Engineer: The target is a DUF211 domain-containing protein from Thermoprotei: MGIKKIVLDVLKMLKGPTIIDVARRLLEIDGIKSVNIKVNEIDVETLTLTITIEGTDIDFNTIKNVIEDLGGVIHSVDEVTATKE

The starting antibody Fv, numbered sequentially along each chain, is: VH: QVQLQESGPGLVKPSETLSLTCTVSGGSIGSRNSYWGWIRQPPGKGLEWIGSIRYRGTTSYNPSLKSRVTISVDTSKNQFSLKMNSMTAADTAVYYCARLSPILKRAGGPTIIYFFLYWGQGTLVTVSS VL: QSALTQPPSVSGAPGQRVAISCTGSSAYIGDDTSVHWYQQLPRTAPKLLIYGNNKQASGVPDRFSGSQSGTSASLVITGLQPEDEADYFCQSQDDDTGTPVFGTGTKVTVL

Structure prediction before any mutation:
């Protein structure tokens, strides 16, 4: 019951935590089962990322806060899958 | 390395529509962080931002020009374009296309700041009878 | 006036230091903004020199530096060279709307 999958377009600073750190921190969130991070492009000071998160009752606000704490910002929510079951 | 080249007519009659195209090489216009802009410079004067477009078609326009400007992207041709209606003598300028690049700044919360990383060589557009 | 104001011209002899100011309201120069600088050689397109207040673009000589304090930003050229004779523009954005704005421009003359 709830959000099972979310796909995010994320802009992240080059400096600071790595995408490995981001994946590990996101996996610590209750209800998240898997995290996939794809680097789409490297710019002068930033990375663009596609972050795919799967789980059973994903809390978007918790994800947003983790990403922002690690030096990122969510550009858009590109995909959401929600189920009753 | 990304390169940009403007193309279009050098002369436009008053009240007519300017149509310019920017061809991007050395990179894909359809990448996720693609942010592309138009800037103009009247002869001997300063620079004025016209508008920008993201690869998904989201546009942002200078409020003073918004009513007569349209920017679009054609990913199949690796191009983005500027249309400006109702041209007057005051619109005579060198028109530049450019690629914008972001920085994140954290003063109270995340803010995206853009600068103009790569510029085309410019094309002069004269508005004259 | 929401514009970024620069002196119309500055000059110096080869080897000297020149500074170009860029001033605006807190909406354009402050904690939520960054100032960028462009060099425009005669009859050429602008070229990025400094971004994010004080970071040099790739290939820019060390003699170019930038800073920001309060509602003012500065581009400094040390060891002035004849090839530095150009127009220089600052750029920021409105801290609320994100609208990019350019400064009025400064002509640097090398004596």
């Amino acid at each position: 019951m709830g959000i099972k999958k979310i796909v995010l377009d994320v802009l992240k600073m080059l400096k600071g935590p790595t995408i490995i750190d981001v994946a590990r921190r996101l996996l610590e969130i209750d209800g998240i089962k898997s995290v996939n991070i794809k680097v789409n492009e490297i710019d002068v000071e930033t990375l663009t990322l596609t972050i795919t998160i799967e789980g059973t009752d994903i809390d978007f606000n918790t994800i947003k806060n983790v990403i922002e704490d690690l030096g990122g910002v969510i550009h858009s929510v590109d995909e959401v899958t929600a189920t009753k079951e | 390395q990304v390169q940009l080249q403007e193309s279009g007519p050098g002369l436009v009659k008053p009240s007519e529509t300017l149509s310019l195209t920017c061809t991007v090489s050395g990179g894909s216009i359809g990448s996720r962080n693609s942010y592309w802009g138009w800037i103009r410079q009247p002869p001997g004067k300063g620079l004025e931002w016209i508008g920008s477009i993201r690869y998904r078609g989201t546009t942002s326009y200078n409020p003073s020009l918004k009513s007569r400007v349209t920017i679009s992207v054609d990913t199949s041709k690796n191009q983005f374009s500027l249309k400006m209606n109702s041209m007057t003598a005051a619109d005579t300028a060198v028109y530049y296309c450019a690629r914008l690049s972001p920085i994140l700044k954290r003063a109270g919360g995340p803010t995206i700041i853009y600068f103009f990383l790569y510029w085309g060589q410019g094309t002069l557009v004269t508005v004259s009878s | 006036q929401s514009a970024l104001t620069q002196p119309p011209s500055v000059s110096g002899a080869p080897g000297q230091r020149v500074a170009i100011s860029c001033t605006g309201s807190s909406a354009y120069i402050g904690d939520d903004t960054s100032v960028h600088w462009y060099q425009q050689l005669p009859r050429t397109a602008p070229k990025l020199l400094i971004y994010g207040n004080n970071k040099q673009a790739s290939g820019v000589p060390d003699r170019f530096s930038g800073s920001q304090s309060g509602t003012s930003a500065s581009l400094v050229i040390t060891g002035l060279q004849p090839e530095d004779e150009a127009d220089y523009f600052c750029q920021s954005q409105d801290d609320d709307t994100g609208t990019p704005v350019f400064g009025t421009g400064t002509k640097v003359t090398v004596l």

Analyst: All structures and outcomes here are computed predictions, plausible but unconfirmed by measurement.

Engineer: The first trial makes heavy-chain substitutions N to I at position 33, I to L at 112 and F to W at 115. What happens?

Analyst: Originally, N33 touches target E41 and T48, I112 meets target L11 and V73, and F115 rests against target V44. Predicted affinity is essentially unchanged, so the starting design remains the current lead. I33 and W115 reach more of the target, but L112 loosens and light-chain contacts with target E45 are lost, perhaps cancelling the gains.

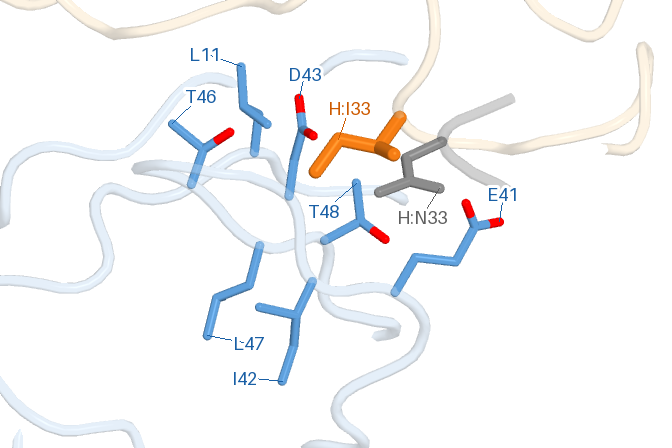
Heavy-chain N to I at position 33 near target E41 and T48, with the old side chain gray, the new orange and target residues blue. The close-ups each come from a single predicted structure, whose polar contacts are dashed; some don't hold up in repeat predictions, and the text doesn't count them.

Engineer: What about heavy-chain R to S at position 56?

Analyst: This CDR-H2 arginine hydrogen-bonds to target S76 and forms a salt bridge with target D78. The substitution is predicted to impair binding and is dropped. Serine makes no lasting contact, probably because it lacks arginine's reach and charge.

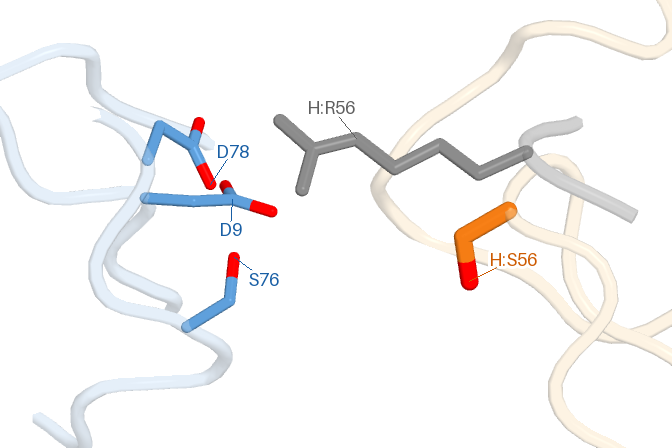
Heavy-chain R to S at position 56, with target S76 and D78.

Engineer: And heavy-chain P to L at position 110?

Analyst: The proline, in CDR-H3, lies against target E68 and V73. Predicted affinity increases, and this becomes the current lead. Leucine covers target G71, G72 and V73. Glycines leave the backbone accessible, and a longer hydrophobic side chain plausibly fits against it better.

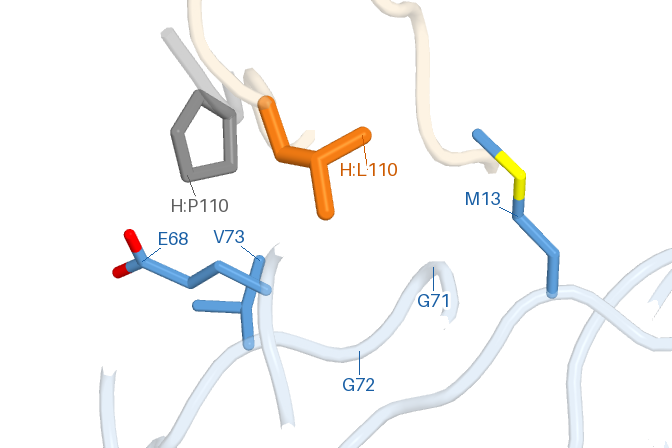
Heavy-chain P to L at position 110, with target E68, G71, G72 and V73.

Engineer: What does light-chain T to A at position 99 do?

Analyst: This CDR-L3 threonine has no stable target contact. The substitution is predicted to be neutral and is not kept. Alanine makes none either, which likely explains the indifference.

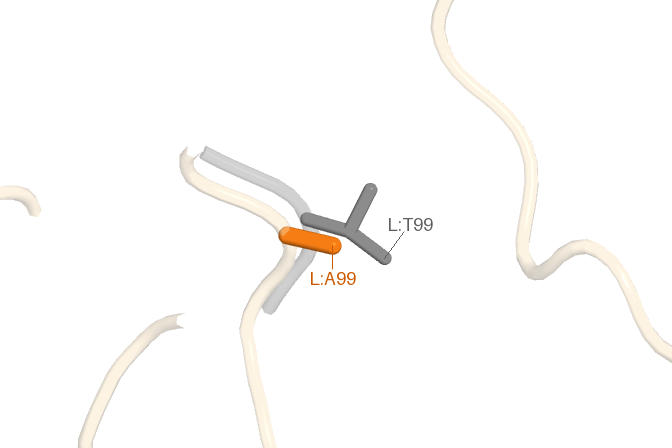
Light-chain T to A at position 99, with no target residue nearby.

Engineer: How about heavy-chain N to G at position 33?

Analyst: In the current lead, this CDR-H1 asparagine touches target T48 and hydrogen-bonds to target H75. The modelled interaction is about as strong, so asparagine stays. Glycine only grazes target E41 and T48, suggesting that the hydrogen bond adds little overall.

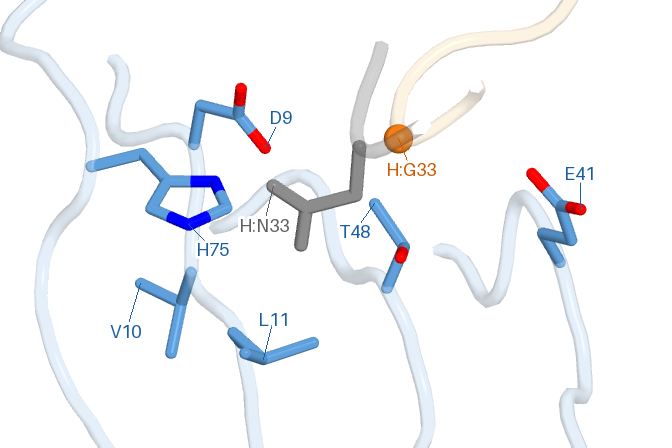
Heavy-chain N to G at position 33, with target E41, T48 and H75.

Engineer: Next are heavy-chain S to V at position 34 and I to E at 112, with light-chain D to E at 32.

Analyst: S34 brushes target E41, I112 touches target L11, and light-chain D32 has no steady partner. The combination is predicted to boost binding, and all three enter the current lead. Heavy-chain E112 keeps the L11 contact and hydrogen-bonds to target H75, while heavy-chain R32 gains a hydrogen bond to target T50. V34 only skims target D43, and light-chain E32 stays unengaged. Glutamate may suit this spot by pairing a nonpolar stem with a polar tip, though its contribution is not isolated.

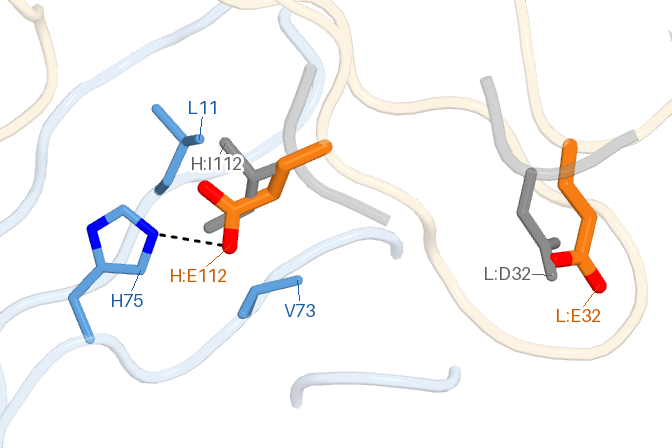
Heavy-chain I to E at position 112 and light-chain D to E at 32, with target L11, V73 and H75.

Engineer: What follows from heavy-chain I to V at position 29 and R to Y at 54, plus light-chain N to D at 53?

Analyst: Only R54 reaches the target, lightly, at H75. Predicted affinity holds level, and the current lead stands. None of the replacements engages the target, so there seems little to gain or lose.

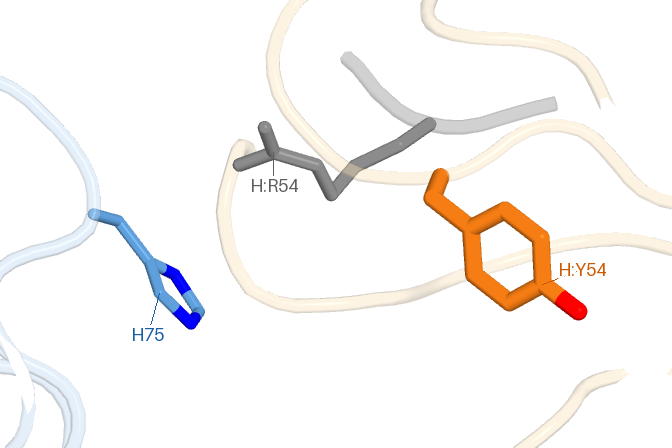
Heavy-chain R to Y at position 54, with target H75.

Engineer: And heavy-chain I to V at position 29, N to G at 33 and I to L at 113?

Analyst: N33 now touches target L11 and hydrogen-bonds to target T48 and H75; neither isoleucine makes steady contact. The set is predicted to be neutral and is left out. G33 loses those bonds, but heavy-chain R54 gains a salt bridge to target D9, which may compensate.

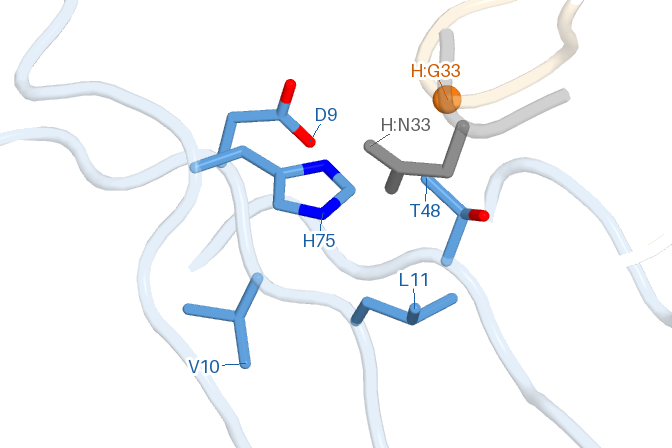
Heavy-chain N to G at position 33, with target L11, T48 and H75.

Engineer: What about heavy-chain N to A at position 33, R to D at 54 and E to V at 112?

Analyst: N33 and E112 both hydrogen-bond to target H75, which R54 brushes. The modelled interaction gets weaker, so the set is discarded. A33 and V112 still touch target L11, but neither bonds to H75. Losing both bonds may matter, as may placing an acid near target D9.

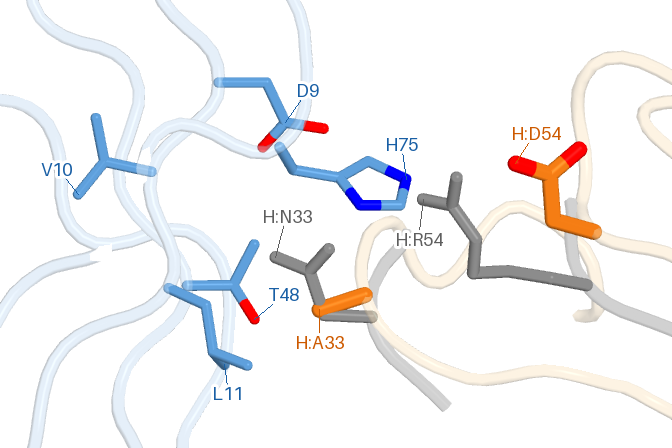
Heavy-chain N to A at position 33 and R to D at 54, with target D9, L11 and H75.

Engineer: Now take heavy-chain R to Y at position 54, T to S at 58 and G to P at 108.

Analyst: Of these, only R54 makes even a faint contact, with target H75. Predicted affinity decreases, and the current lead is retained. Y54 grazes target D9, the others stay unengaged, and heavy-chain N33 loses its hydrogen bond to target T48. The contacts explain little here; proline might constrain CDR-H3 unfavorably.

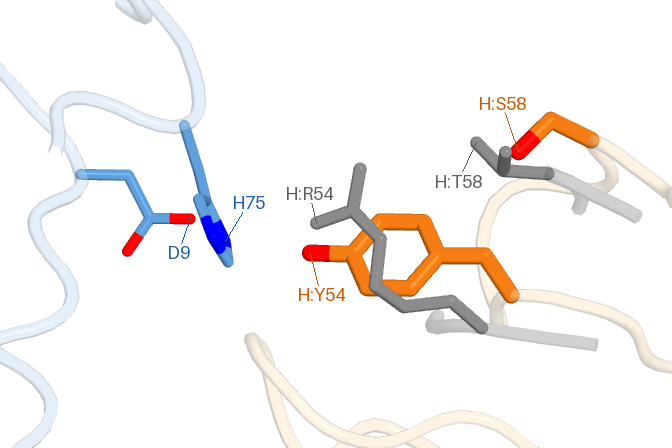
Heavy-chain R to Y at position 54 and T to S at 58, with target D9 and H75.

Engineer: How do heavy-chain N to A at position 33 and E to P at 112 fare with light-chain D to S at 96?

Analyst: N33 and E112 both engage target L11 and H75, while D96 has no stable contact. This is predicted to diminish binding greatly and is not adopted. Both hydrogen bonds to H75 disappear, and P112 sits only loosely against the target. Heavy-chain R106 and L110 also let go of target D69 and E68, respectively, so proline may be distorting the loop.

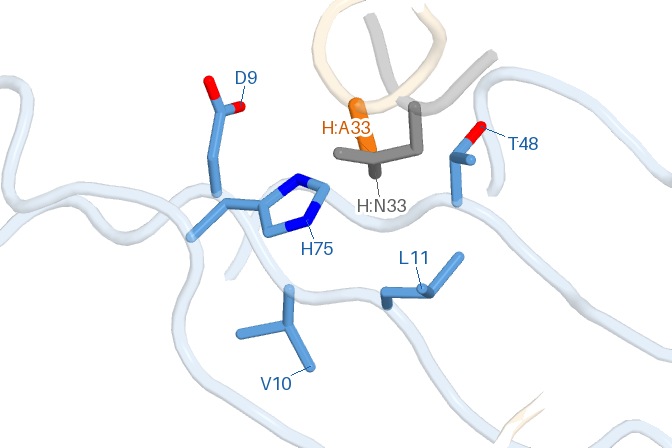
Heavy-chain N to A at position 33, with target L11, T48 and H75.

Engineer: What of light-chain N to D at position 53, N to D at 54 and D to H at 94?

Analyst: None holds a target contact. Predicted binding hardly moves, leaving the current lead in place. The replacements are equally unengaged. Light-chain K55 loses its salt bridge to target E45, which therefore looks dispensable.

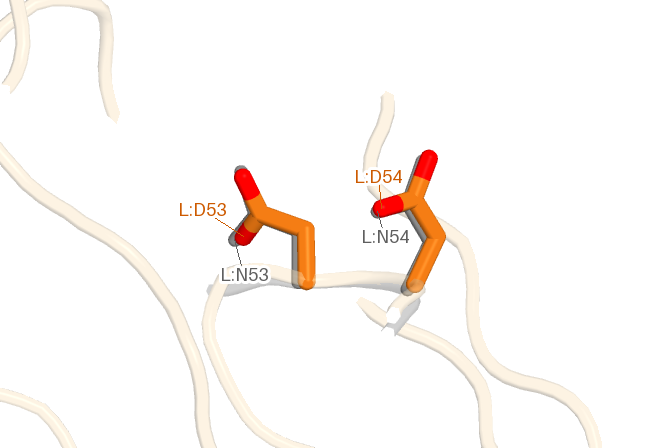
Light-chain N to D at positions 53 and 54, with no target residue nearby.

Engineer: And heavy-chain I to T at position 103, L to G at 110 and F to Y at 115?

Analyst: I103 lies against target E45, L110 covers target E68 and G71 through V73, and F115 meets target V44. The set is predicted to be strongly deleterious and is dropped. T103 hydrogen-bonds to E45, but G110 and Y115 keep only glancing contacts, and heavy-chain R106 loses its bonds to the backbone of target E68 and D69. Lost nonpolar packing probably outweighs the new bond.

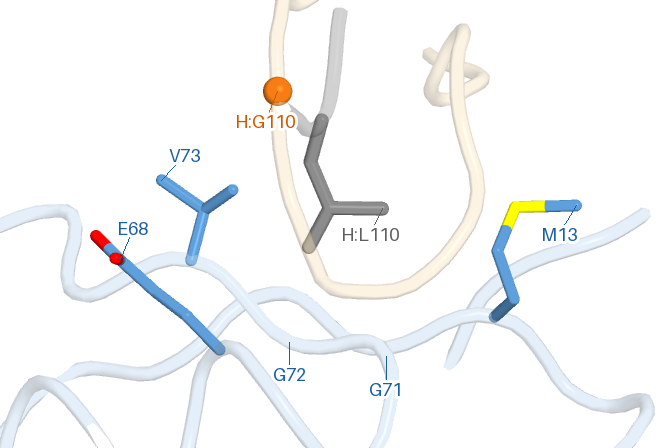
Heavy-chain L to G at position 110, with target E68, G71, G72 and V73.

Engineer: Next come heavy-chain V to A at position 34, Y to F at 114 and L to I at 117.

Analyst: All make marginal contacts: V34 with target D43, Y114 with target H75, and L117 with target D43 and V44. The modelled interaction is comparable, and nothing carries forward. I117 settles against V44 while A34 and F114 disengage, apparently an even trade.

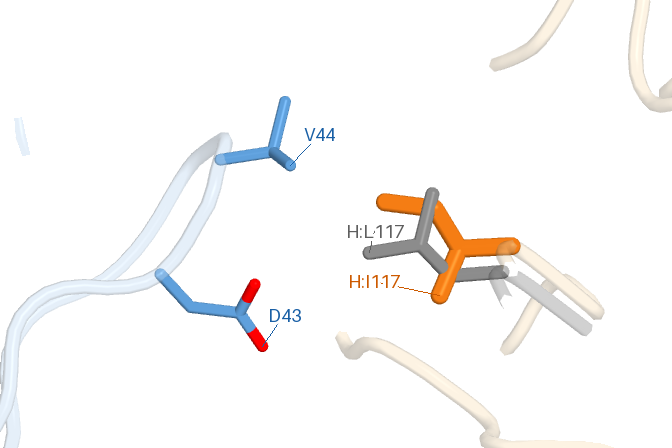
Heavy-chain L to I at position 117, with target D43 and V44.

Engineer: What happens with heavy-chain P to R at position 102, R to W at 106 and L to P at 110?

Analyst: P102 rests on target L11 and T46, R106 bonds to the backbone of target E68 and D69, and L110 covers the patch around target G72. Predicted affinity decreases sharply, so the current lead stays. R102 forms a salt bridge with target D9 and W106 meets target M13, but the backbone bonds from 106 vanish and P110 covers less. The antibody also shifts, breaking CDR-H1 bonds to target E41 and T50. The new contacts seemingly cannot repay that disruption.

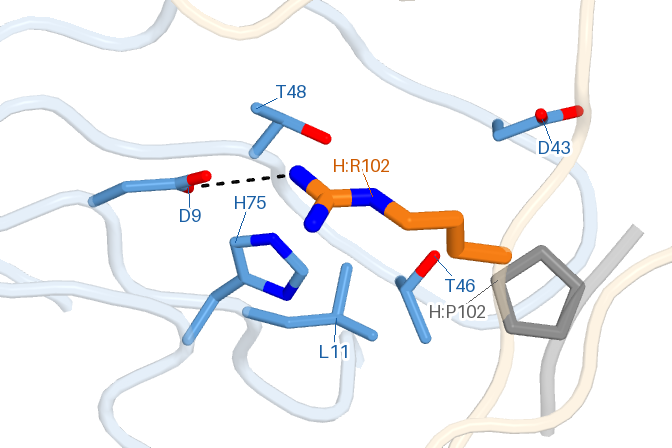
Heavy-chain P to R at position 102, with target D9, L11 and T46.

Engineer: And heavy-chain R to Y at position 32, K to N at 105 and L to V at 110?

Analyst: R32 touches target T48 and hydrogen-bonds to target T50, K105 skims target M13, and L110 spans target E68 and G71 through V73. The modelled interaction gets much weaker, and the set is rejected. Y32 lies against target E41, which loses its bond to heavy-chain S31. N105 disengages and V110 scarcely reaches its patch. Shorter reach and lost CDR-H1 hydrogen bonds could both contribute.

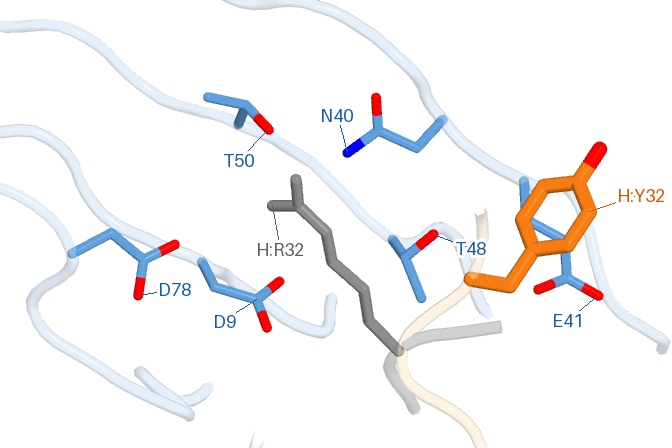
Heavy-chain R to Y at position 32, with target E41, T48 and T50.

Engineer: Which design is best overall?

Analyst: The one from the sixth trial, with predicted binding far stronger than at the start. It carries heavy-chain S to V at position 34, P to L at 110 and I to E at 112, plus light-chain D to E at 32.

Its sequence is: VH: QVQLQESGPGLVKPSETLSLTCTVSGGSIGSRNVYWGWIRQPPGKGLEWIGSIRYRGTTSYNPSLKSRVTISVDTSKNQFSLKMNSMTAADTAVYYCARLSPILKRAGGLTEIYFFLYWGQGTLVTVSS VL: QSALTQPPSVSGAPGQRVAISCTGSSAYIGDETSVHWYQQLPRTAPKLLIYGNNKQASGVPDRFSGSQSGTSASLVITGLQPEDEADYFCQSQDDDTGTPVFGTGTKVTVL

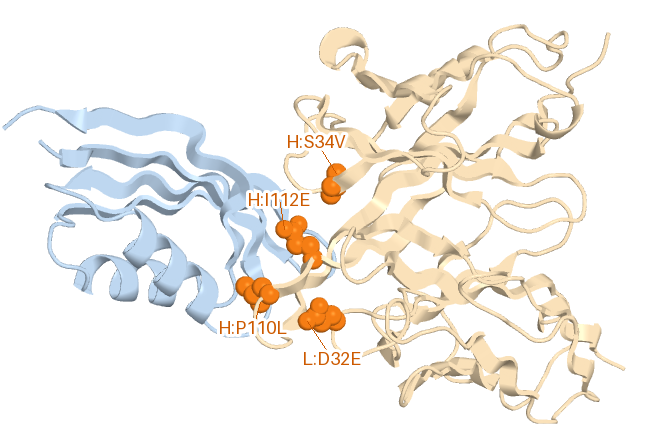
The final complex, with the target pale blue, the binder pale orange and substituted side chains as orange spheres.

Engineer: What does this target want from a binder?

Analyst: The predictions favor an interface led by CDR-H3. The clearest preference is heavy-chain leucine at 110, against target G71 through V73. Heavy-chain P102 and L104 provide nonpolar cover for target L11, as F115 does for target V44.

Around these, the favored design places polar heavy-chain partners: E112 for target H75, R106 for the backbone of target E68 and D69, R99 and S101 for target D43, and S31 and R32 for target E41 and T50. Light-chain Y51 bonds to target E45. Arginine is also favored over serine at heavy-chain 56, although its early contacts are absent from the final model.

The predictions argue against shortening heavy-chain 110, removing both hydrogen bonds to target H75, or putting proline at heavy-chain 108 or 112, though much of that evidence comes from combined substitutions. Changing only light-chain residues outside the interface offers no predicted gain.